Designing a minibinder against a P-II family nitrogen regulator

The binder covers a target surface where strands display methionine, tyrosine and valine side chains, next to the start of a helix and several positively charged residues. The target is a P-II family nitrogen regulator from Desulfuromonadia, and the 83-residue minibinder meets it with a helix and several strands.

Target sequence: MKLVEAIIKPAKVDEVKLALEEMGVEEIMETEVITHNHSCEGTMTYRGARYVVDMITRVRVDVVAADDLVAKVVKAIRGIAETGRREDCRILVLDYVEAY

Starting binder: SVRMRLKNGIELTVTFDPLPGGRWEVDVVADRPLTLDDLEDVADNIHTYLHEEHGADFRLLQVEREASDEFVFYWQREPPPHQ

Backbone model:
């Protein structure tokens, strides 16, 4: 068993979840992630409110997959969530040391 | 996707994706770099489209810069006025 952890755009999450569920993945964990770029800041004003433009929202999707399913899981996520930008789909495959 | 044109002639390709909870991810790709001042006009165009398409008001939540010509706007659909 391995942990597959993907950081993807929010709009891709539902399609990824459906594809993984169809492959027999039973538990999918998701976490909203916000990246703050303190070295490159800009603001816009809209209807009297100010918005910081350099904040980036992603979702981290975590799944546990059998070793022989990992390659299919990675391929499915990439096929849905890749956009040509590395930051739009980042995938890690992690081994367990111990699990309780 | 939808094409839009700003007052200064910049052309946009805009993609709308619904998210849970009445939120929307709106991806904007322009034919040239956008300034921060351009983004107000972009937001106005997006709001007008969402309002006309859904018969509802929308609140801007967040703007993200992906590249000089590519931005993401997150919106919240607002409930209709009480009748």
């Amino acid at each position: 068993m391995k942990l597959v952890e993907a950081i993807i755009k929010p709009a891709k999450v539902d399609e990824v979840k459906l594809a993984l569920e169809e492959m027999g993945v039973e538990e999918i964990m998701e976490t909203e992630v916000i990246t703050h770029n303190h070295s490159c800041e800009g603001t816009m004003t809209y209807r009297g409110a100010r918005y910081v433009v350099d904040m980036i929202t992603r979702v981290r999707v975590d799944v546990v997959a059998a070793d022989d399913l990992v390659a299919k899981v990675v391929k499915a996520i990439r096929g849905i969530a890749e956009t040509g930008r590395r930051e739009d789909c980042r995938i890690l495959v992690l081994d367990y040391v111990e699990a309780y | 996707s939808v094409r839009m044109r700003l007052k200064n002639g910049i052309e946009l390709t805009v993609t709308f994706d619904p998210l849970p909870g009445g939120r929307w991810e709106v991806d904007v790709v322009a034919d040239r770099p956008l300034t921060l001042d351009d983004l107000e006009d972009v937001a106005d165009n997006i709001h007008t489209y969402l309002h006309e398409e859904h018969g509802a008001d929308f609140r801007l939540l967040q703007v993200e810069r992906e590249a000089s010509d590519e931005f993401v706007f997150y919106w919240q659909r607002e409930p209709p006025p009480h009748q």

All structures and binding effects here are computed rather than measured, so they may be mistaken. Each round applies mutations to the baseline, the best binder so far.

Round 1. What do E25D on binder strand 3 and E64L and R65N on strand 4 do together? Result: Predicted binding is about the same, and the baseline stays. D25 gives up the hydrogen bond to target A11, and L64 loses those to target T57, resting against target D54 instead. Meanwhile binder N65 pairs its backbone with target D54 and I56, and binder V63 pairs with D54. This new strand pairing may offset the losses.

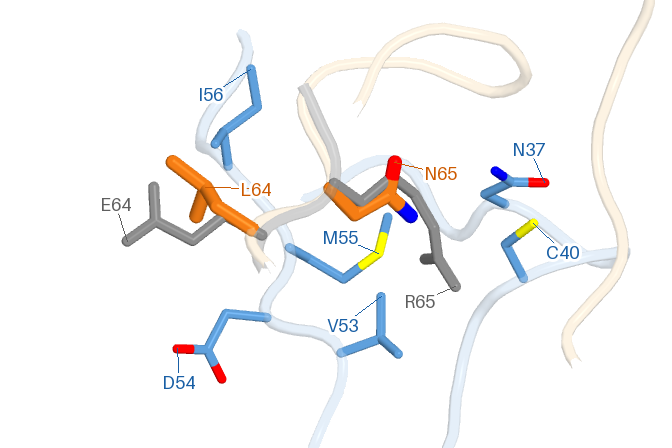
R65N and E64L near target D54 and I56, with the old binder laid onto the new pose, old side chains gray, new ones orange and target residues blue. Here and below, any dashes link polar atoms that lie close in one sampled model; the discussion ignores those that don't recur across predictions.

Round 2. How does the binder fare with L60R and E66Q, both on strand 4? Result: It is predicted to bind worse, and neither mutation is kept. In the baseline, L60 lies against target Y46 and Y51, and E66 forms a salt bridge with target R58. The variant cannot be placed reliably, but putting a charge beside those rings and removing an ion pair are both plausible costs.

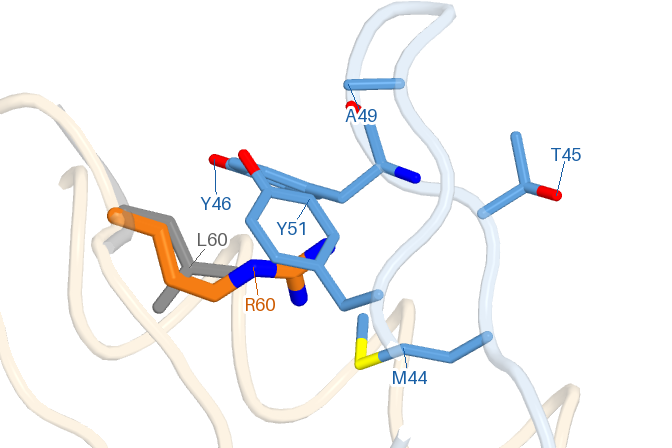
L60R near target M44, Y46 and Y51, with the variant laid onto the earlier design's pose.

Round 3. What follows from E25R, E64D and Y74R, on strands 3, 4 and 5? Result: The set is computed to be unfavorable and is dropped. Beforehand, E25 hydrogen-bonds to target A11, E64 does so to target T57, and Y74 covers target P10 and T57. The new arrangement is uncertain. Two added arginines may suit this region poorly, since the target already has positive charge at K9 and R58.

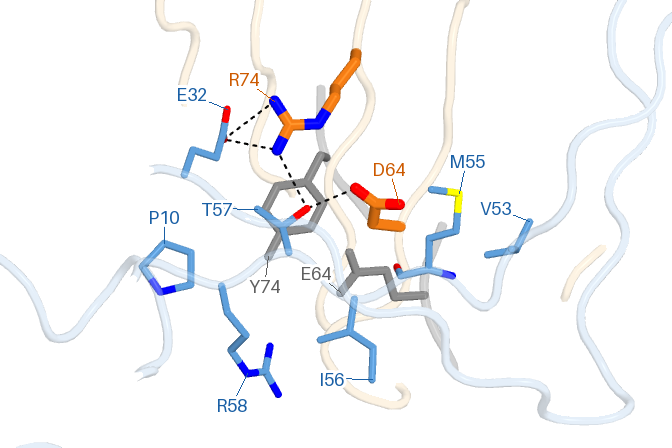
E64D and Y74R beside target P10, I56 and T57.

Round 4. What happens when R3P on strand 1 accompanies L60F and E64D on strand 4? Result: Predicted binding is stronger, and this becomes the baseline. F60 still touches target Y46 and Y51 and also reaches M44, suggesting that the larger ring fills this hydrophobic patch better. The shorter D64 retains the hydrogen bonds to target T57, while position 3 makes no lasting contact in either design. Binder E70 gains a salt bridge to target K9, and binder D44 loses its hydrogen bond to target Y46. No single mutation can be credited.

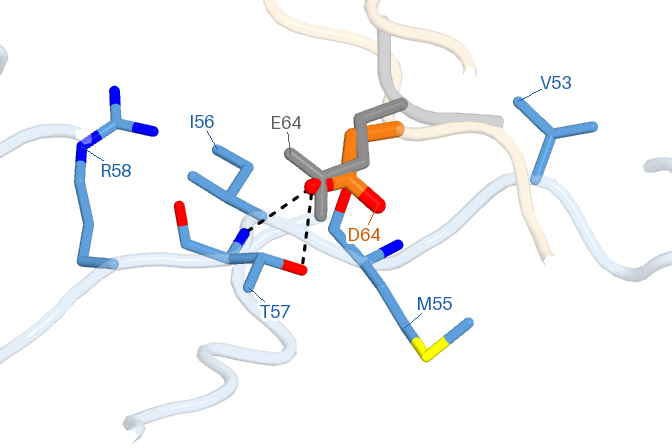
E64D alongside target M55, I56 and T57.

Round 5. How do L39F in the helix, F60G on strand 4 and E70Q on strand 5 affect the design? Result: A much weaker binder is expected, so the baseline stands. L39 normally touches target M44 and V53, F60 sits against target M44, Y46 and Y51, and E70 pairs with target K9 and R85. No dependable pose emerges. Glycine removes the ring and tends to destabilize strands, though the added bulk at 39 and lost charge at 70 may also matter.

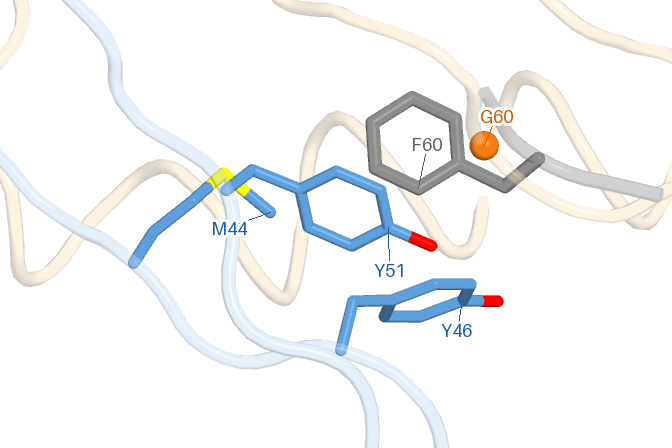
F60G facing target M44, Y46 and Y51.

Round 6. What is the effect of D17Y on strand 2, A43I in the helix and F71V on strand 5? Result: The combination is computed to be favorable, and all three carry forward. Alanine at 43 touches only target Y46, whereas isoleucine also reaches M44. Y17 keeps the contact with target A11, and V71 loses the one with target V53. Elsewhere, binder D44 regains its hydrogen bond to target Y46 and binder R65 gains one to target N37, while binder R23 parts from target E32. The benefit may come from this wider adjustment.

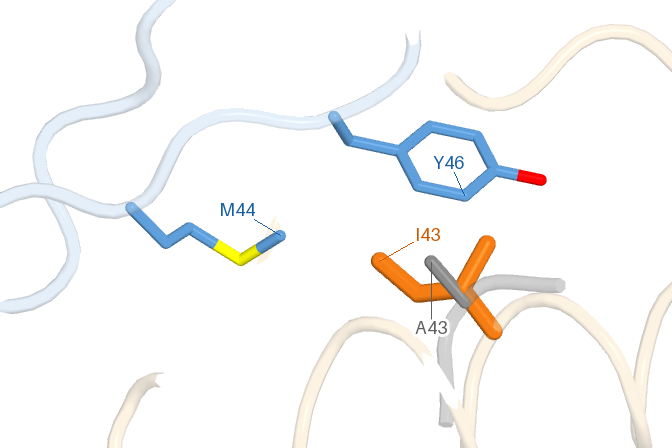
A43I next to target M44 and Y46.

Round 7. Where do E40P in the helix and S68N in a loop leave the binder? Result: It is predicted to bind better and becomes the baseline. E40 touches target Y46, while the nonpolar ring of P40 meets both M44 and Y46. Position 68 only grazes target C40, before and after. Binder L36 and D44 also pick up packing against target G42 and Y46, respectively, so the helix may sit more snugly.

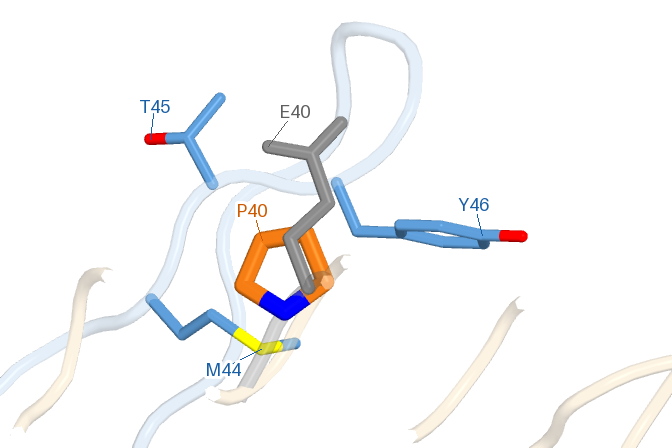
E40P beside target M44, T45 and Y46.

Round 8. What comes of F60Y, D64N and A67K, all on strand 4? Result: Predicted binding is far weaker, and the mutations are discarded. The variant has no trustworthy placement, so only the old contacts offer clues. Y60 brings a hydroxyl to the patch of target M44, Y46 and Y51; N64 alters the group that hydrogen-bonds to target T57; and K67 adds positive charge near target R85. Any of these could hurt.

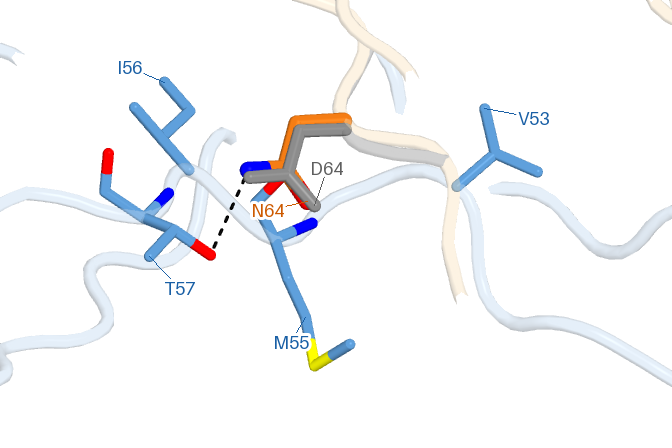
D64N near target I56 and T57.

Round 9. How does the design respond to D27Q on strand 3 and V63T on strand 4? Result: It is expected to be a weaker binder, and the baseline is retained. Neutral Q27 loses the salt bridge to target K9 and only brushes K9 and A11. T63, similar to valine in shape but more polar, keeps target V53 and loses M44. Either loss could account for the decline.

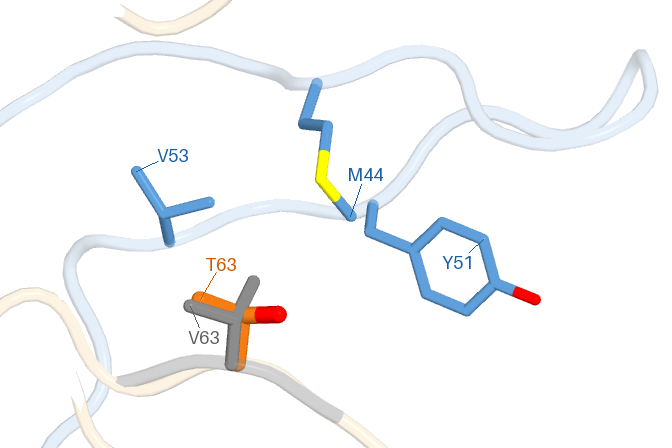
V63T with target M44, Y51 and V53.

Round 10. What do P20Y, E66M and E70D, on strands 2, 4 and 5, bring? Result: They are computed to be strongly unfavorable and are not kept. M66 exchanges a salt bridge to target R58 and a backbone hydrogen bond to target N37 for contact with target V53. The shorter D70 holds target R85 but loses K9, which binder E25 picks up. Binder R65 also loses its backbone pairing with target V53. Position 20 has no stable contact either way, so disruption along strands 4 and 5 seems the likelier cause.

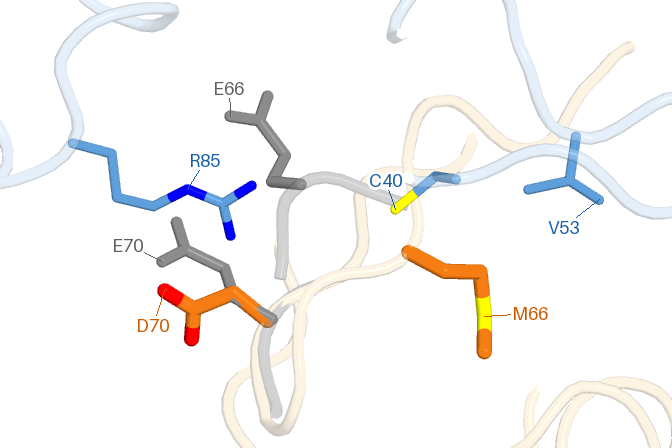
E66M and E70D near target C40, V53 and R85, with the old binder laid onto the new pose.

Round 11. What happens with D64Y on strand 4 and N68V in the nearby loop? Result: The variant is predicted to bind far worse, leaving the baseline in place. D64 lies against target I56 and hydrogen-bonds to T57, whereas N68 hardly reaches target C40. The new geometry is unresolved, but a bulky tyrosine probably cannot reproduce the aspartate's short-range bonds.

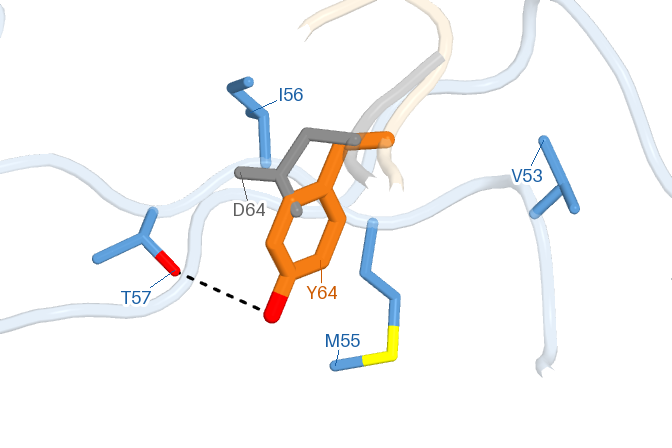
D64Y beside target M55, I56 and T57.

Round 12. How do Y17L on strand 2, L39N in the helix and Y74R on strand 5 compare with the baseline? Result: Predicted binding is much weaker, and none is adopted. The replaced side chains all provide packing: Y17 with target A11, L39 with target M44, and Y74 with target P10 and T57. Polar groups at 39 and 74 may fit those surfaces poorly, although there is no reliable complex to confirm it.

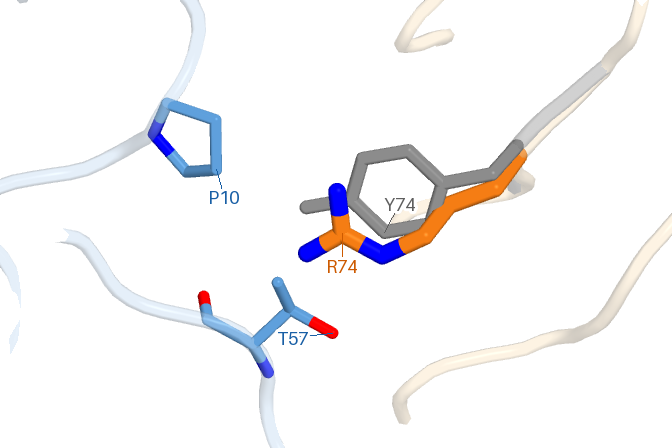
Y74R near target P10 and T57, with the variant laid onto the earlier design's pose.

Round 13. What follows from I43Q in the helix, D64T on strand 4 and Y74H on strand 5? Result: This is expected to be a far weaker binder and is set aside. How it would dock is unclear. Glutamine makes the contact with target M44 and Y46 more polar, threonine removes the carboxylate that engages target T57, and histidine offers target P10 a smaller ring. Their effects cannot be separated.

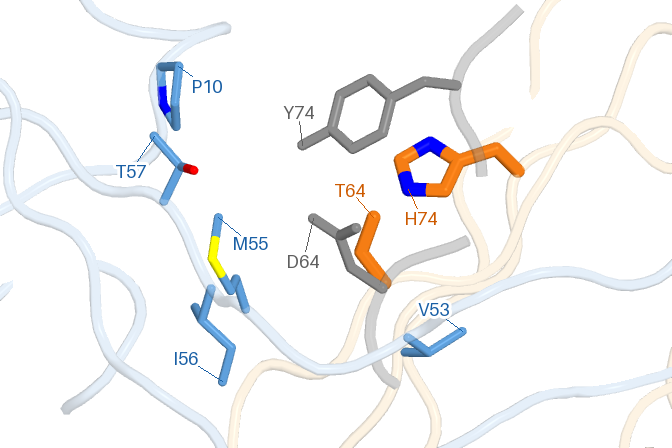
D64T and Y74H with target P10, I56 and T57.

Round 14. What is the effect of I43A in the helix with R65K on strand 4? Result: The pair is computed to be roughly neutral, and the baseline keeps I43 and R65. K65 preserves the packing against target C40 and V53 and the backbone hydrogen bonds with target N37 and V53, none of which seems to need arginine. A43 loses target M44 but keeps Y46, which suggests that isoleucine alone does not explain round 6.

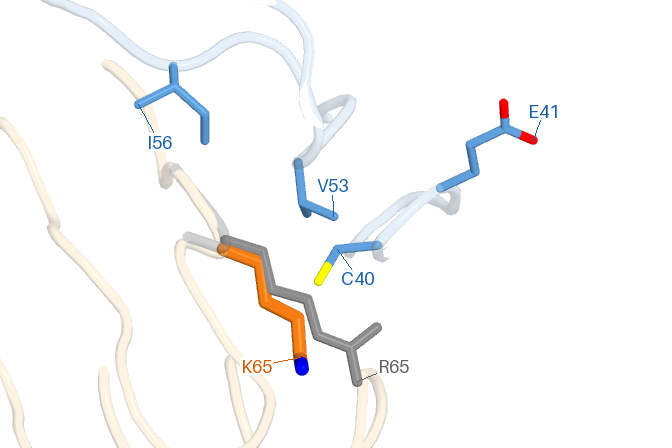
R65K near target C40, V53 and I56.

Round 15. How does the binder fare with A67I on strand 4 and Y74M on strand 5? Result: It is predicted to bind much worse, so both are dropped. A67 only skims target N37, C40 and R85, while Y74 rests on target P10 and T57. The variant's placement is uncertain. Isoleucine might crowd its surroundings, and flexible methionine may be a poor substitute for a flat ring.

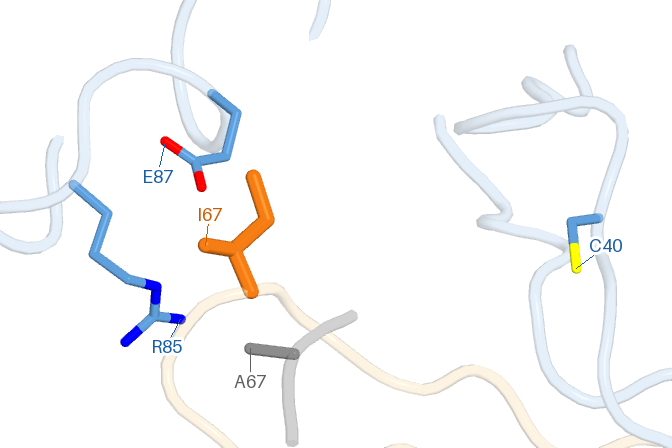
A67I beside target C40, R85 and E87.

Round 16. What do D44E in the helix and F60D on strand 4 do together? Result: They are computed to be highly unfavorable, and the baseline holds. E44 keeps the hydrogen bond to target Y46 and the salt bridge to target R47, though it no longer lies against Y46. D60 loses all of phenylalanine's packing with target M44, Y46 and Y51, probably the larger cost. Binder R65 also loses its backbone pairing with target V53.

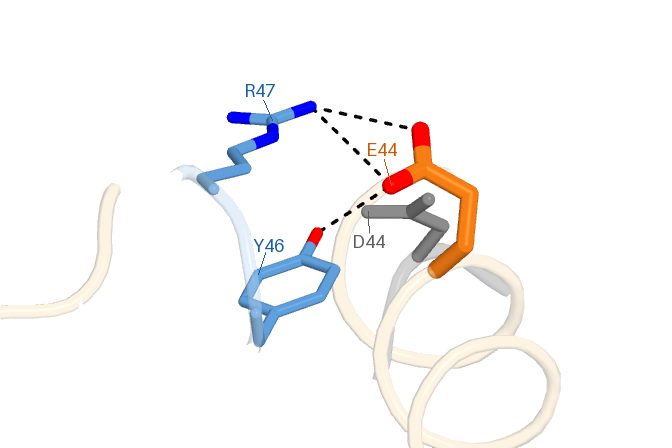
D44E facing target Y46 and R47.

Round 17. What happens when Y17D on strand 2 and P40E in the helix restore two starting residues? Result: Predicted binding is far weaker, so Y17 and P40 stay. D17 still touches target A11, but E40 keeps only target Y46 and loses M44. Binder L36, D44 and F60 also lose packing with target G42, Y46 and M44, respectively. This largely mirrors round 7 and suggests that proline helps seat the helix, though position 17 may contribute.

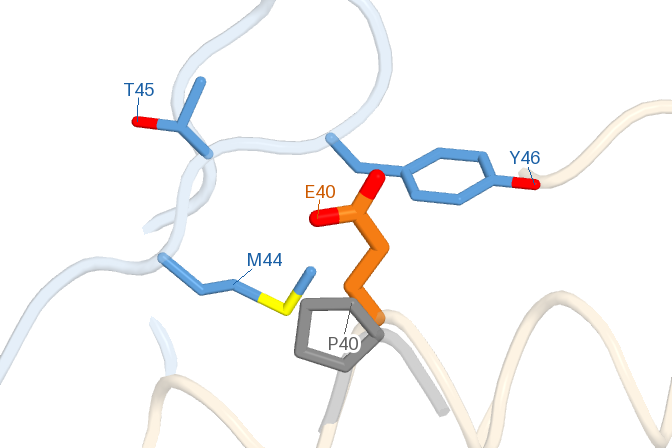
P40E next to target M44, T45 and Y46.

Round 18. What comes of S1G at the binder's N-terminus and V72T on strand 5? Result: The design is predicted to bind better and becomes the baseline. Valine scarcely touches target K9, whereas threonine, of similar size but with a hydroxyl, hydrogen-bonds to it. Binder E25 gains a salt bridge to the same lysine. Position 1 makes no lasting contact, so V72T is the likelier contributor, though it is not tested alone.

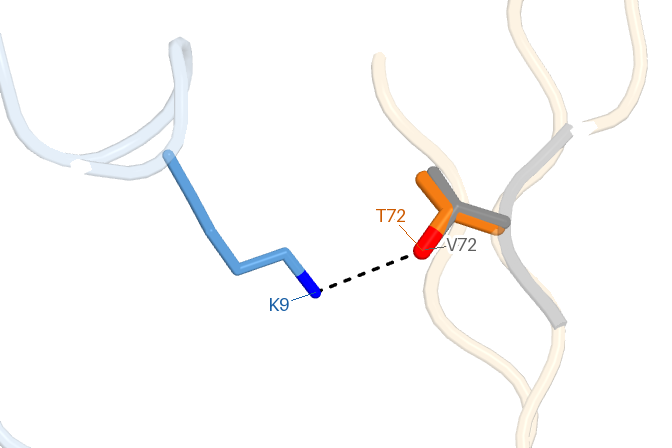
V72T beside target K9.

The design from round 18 is the best overall, with a confidently modelled interface and far stronger predicted binding than the start. It carries S1G, R3P, D17Y, E40P, A43I, L60F, E64D, S68N, F71V and V72T.

Final binder: GVPMRLKNGIELTVTFYPLPGGRWEVDVVADRPLTLDDLPDVIDNIHTYLHEEHGADFRFLQVDREANDEVTFYWQREPPPHQ

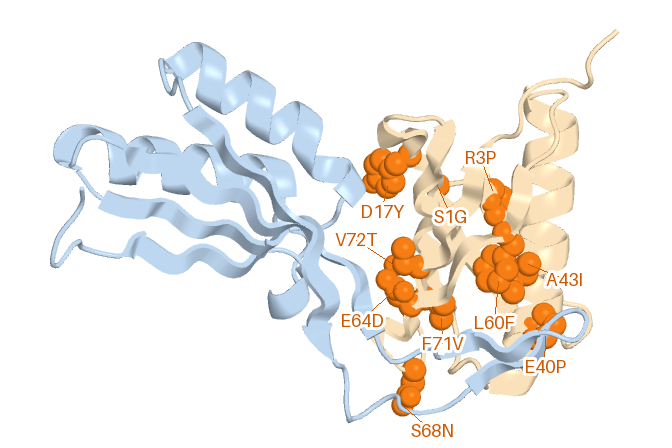
The whole final complex, with the target pale blue, the binder pale orange and side chains that differ from the start as orange spheres.

Because the mutations come in groups, preferences at single positions are inferences. The predictions favor nonpolar cover for target M44, Y46, Y51 and V53, supplied by binder F60, P40, L39 and V63, with binder D44 at the edge engaging target Y46 and R47. Binder position 43 appears to accept isoleucine or alanine. Along strand 4, they favor an acid at 64 for target T57, arginine or lysine at 65 with its backbone paired to target V53, and glutamate at 66 for target R58. Target K9 is best met by binder E25, D27 and T72, target R85 by binder E70, and target P10 and A11 by binder Y74 and Y17.

The predictions argue against glycine, charge or even tyrosine at binder position 60, and against polar replacements at 39, 40, 43 and 63. They also disfavor every tested combination that replaces binder Y74, enlarges A67, or neutralizes the acids at 27, 66 or 70.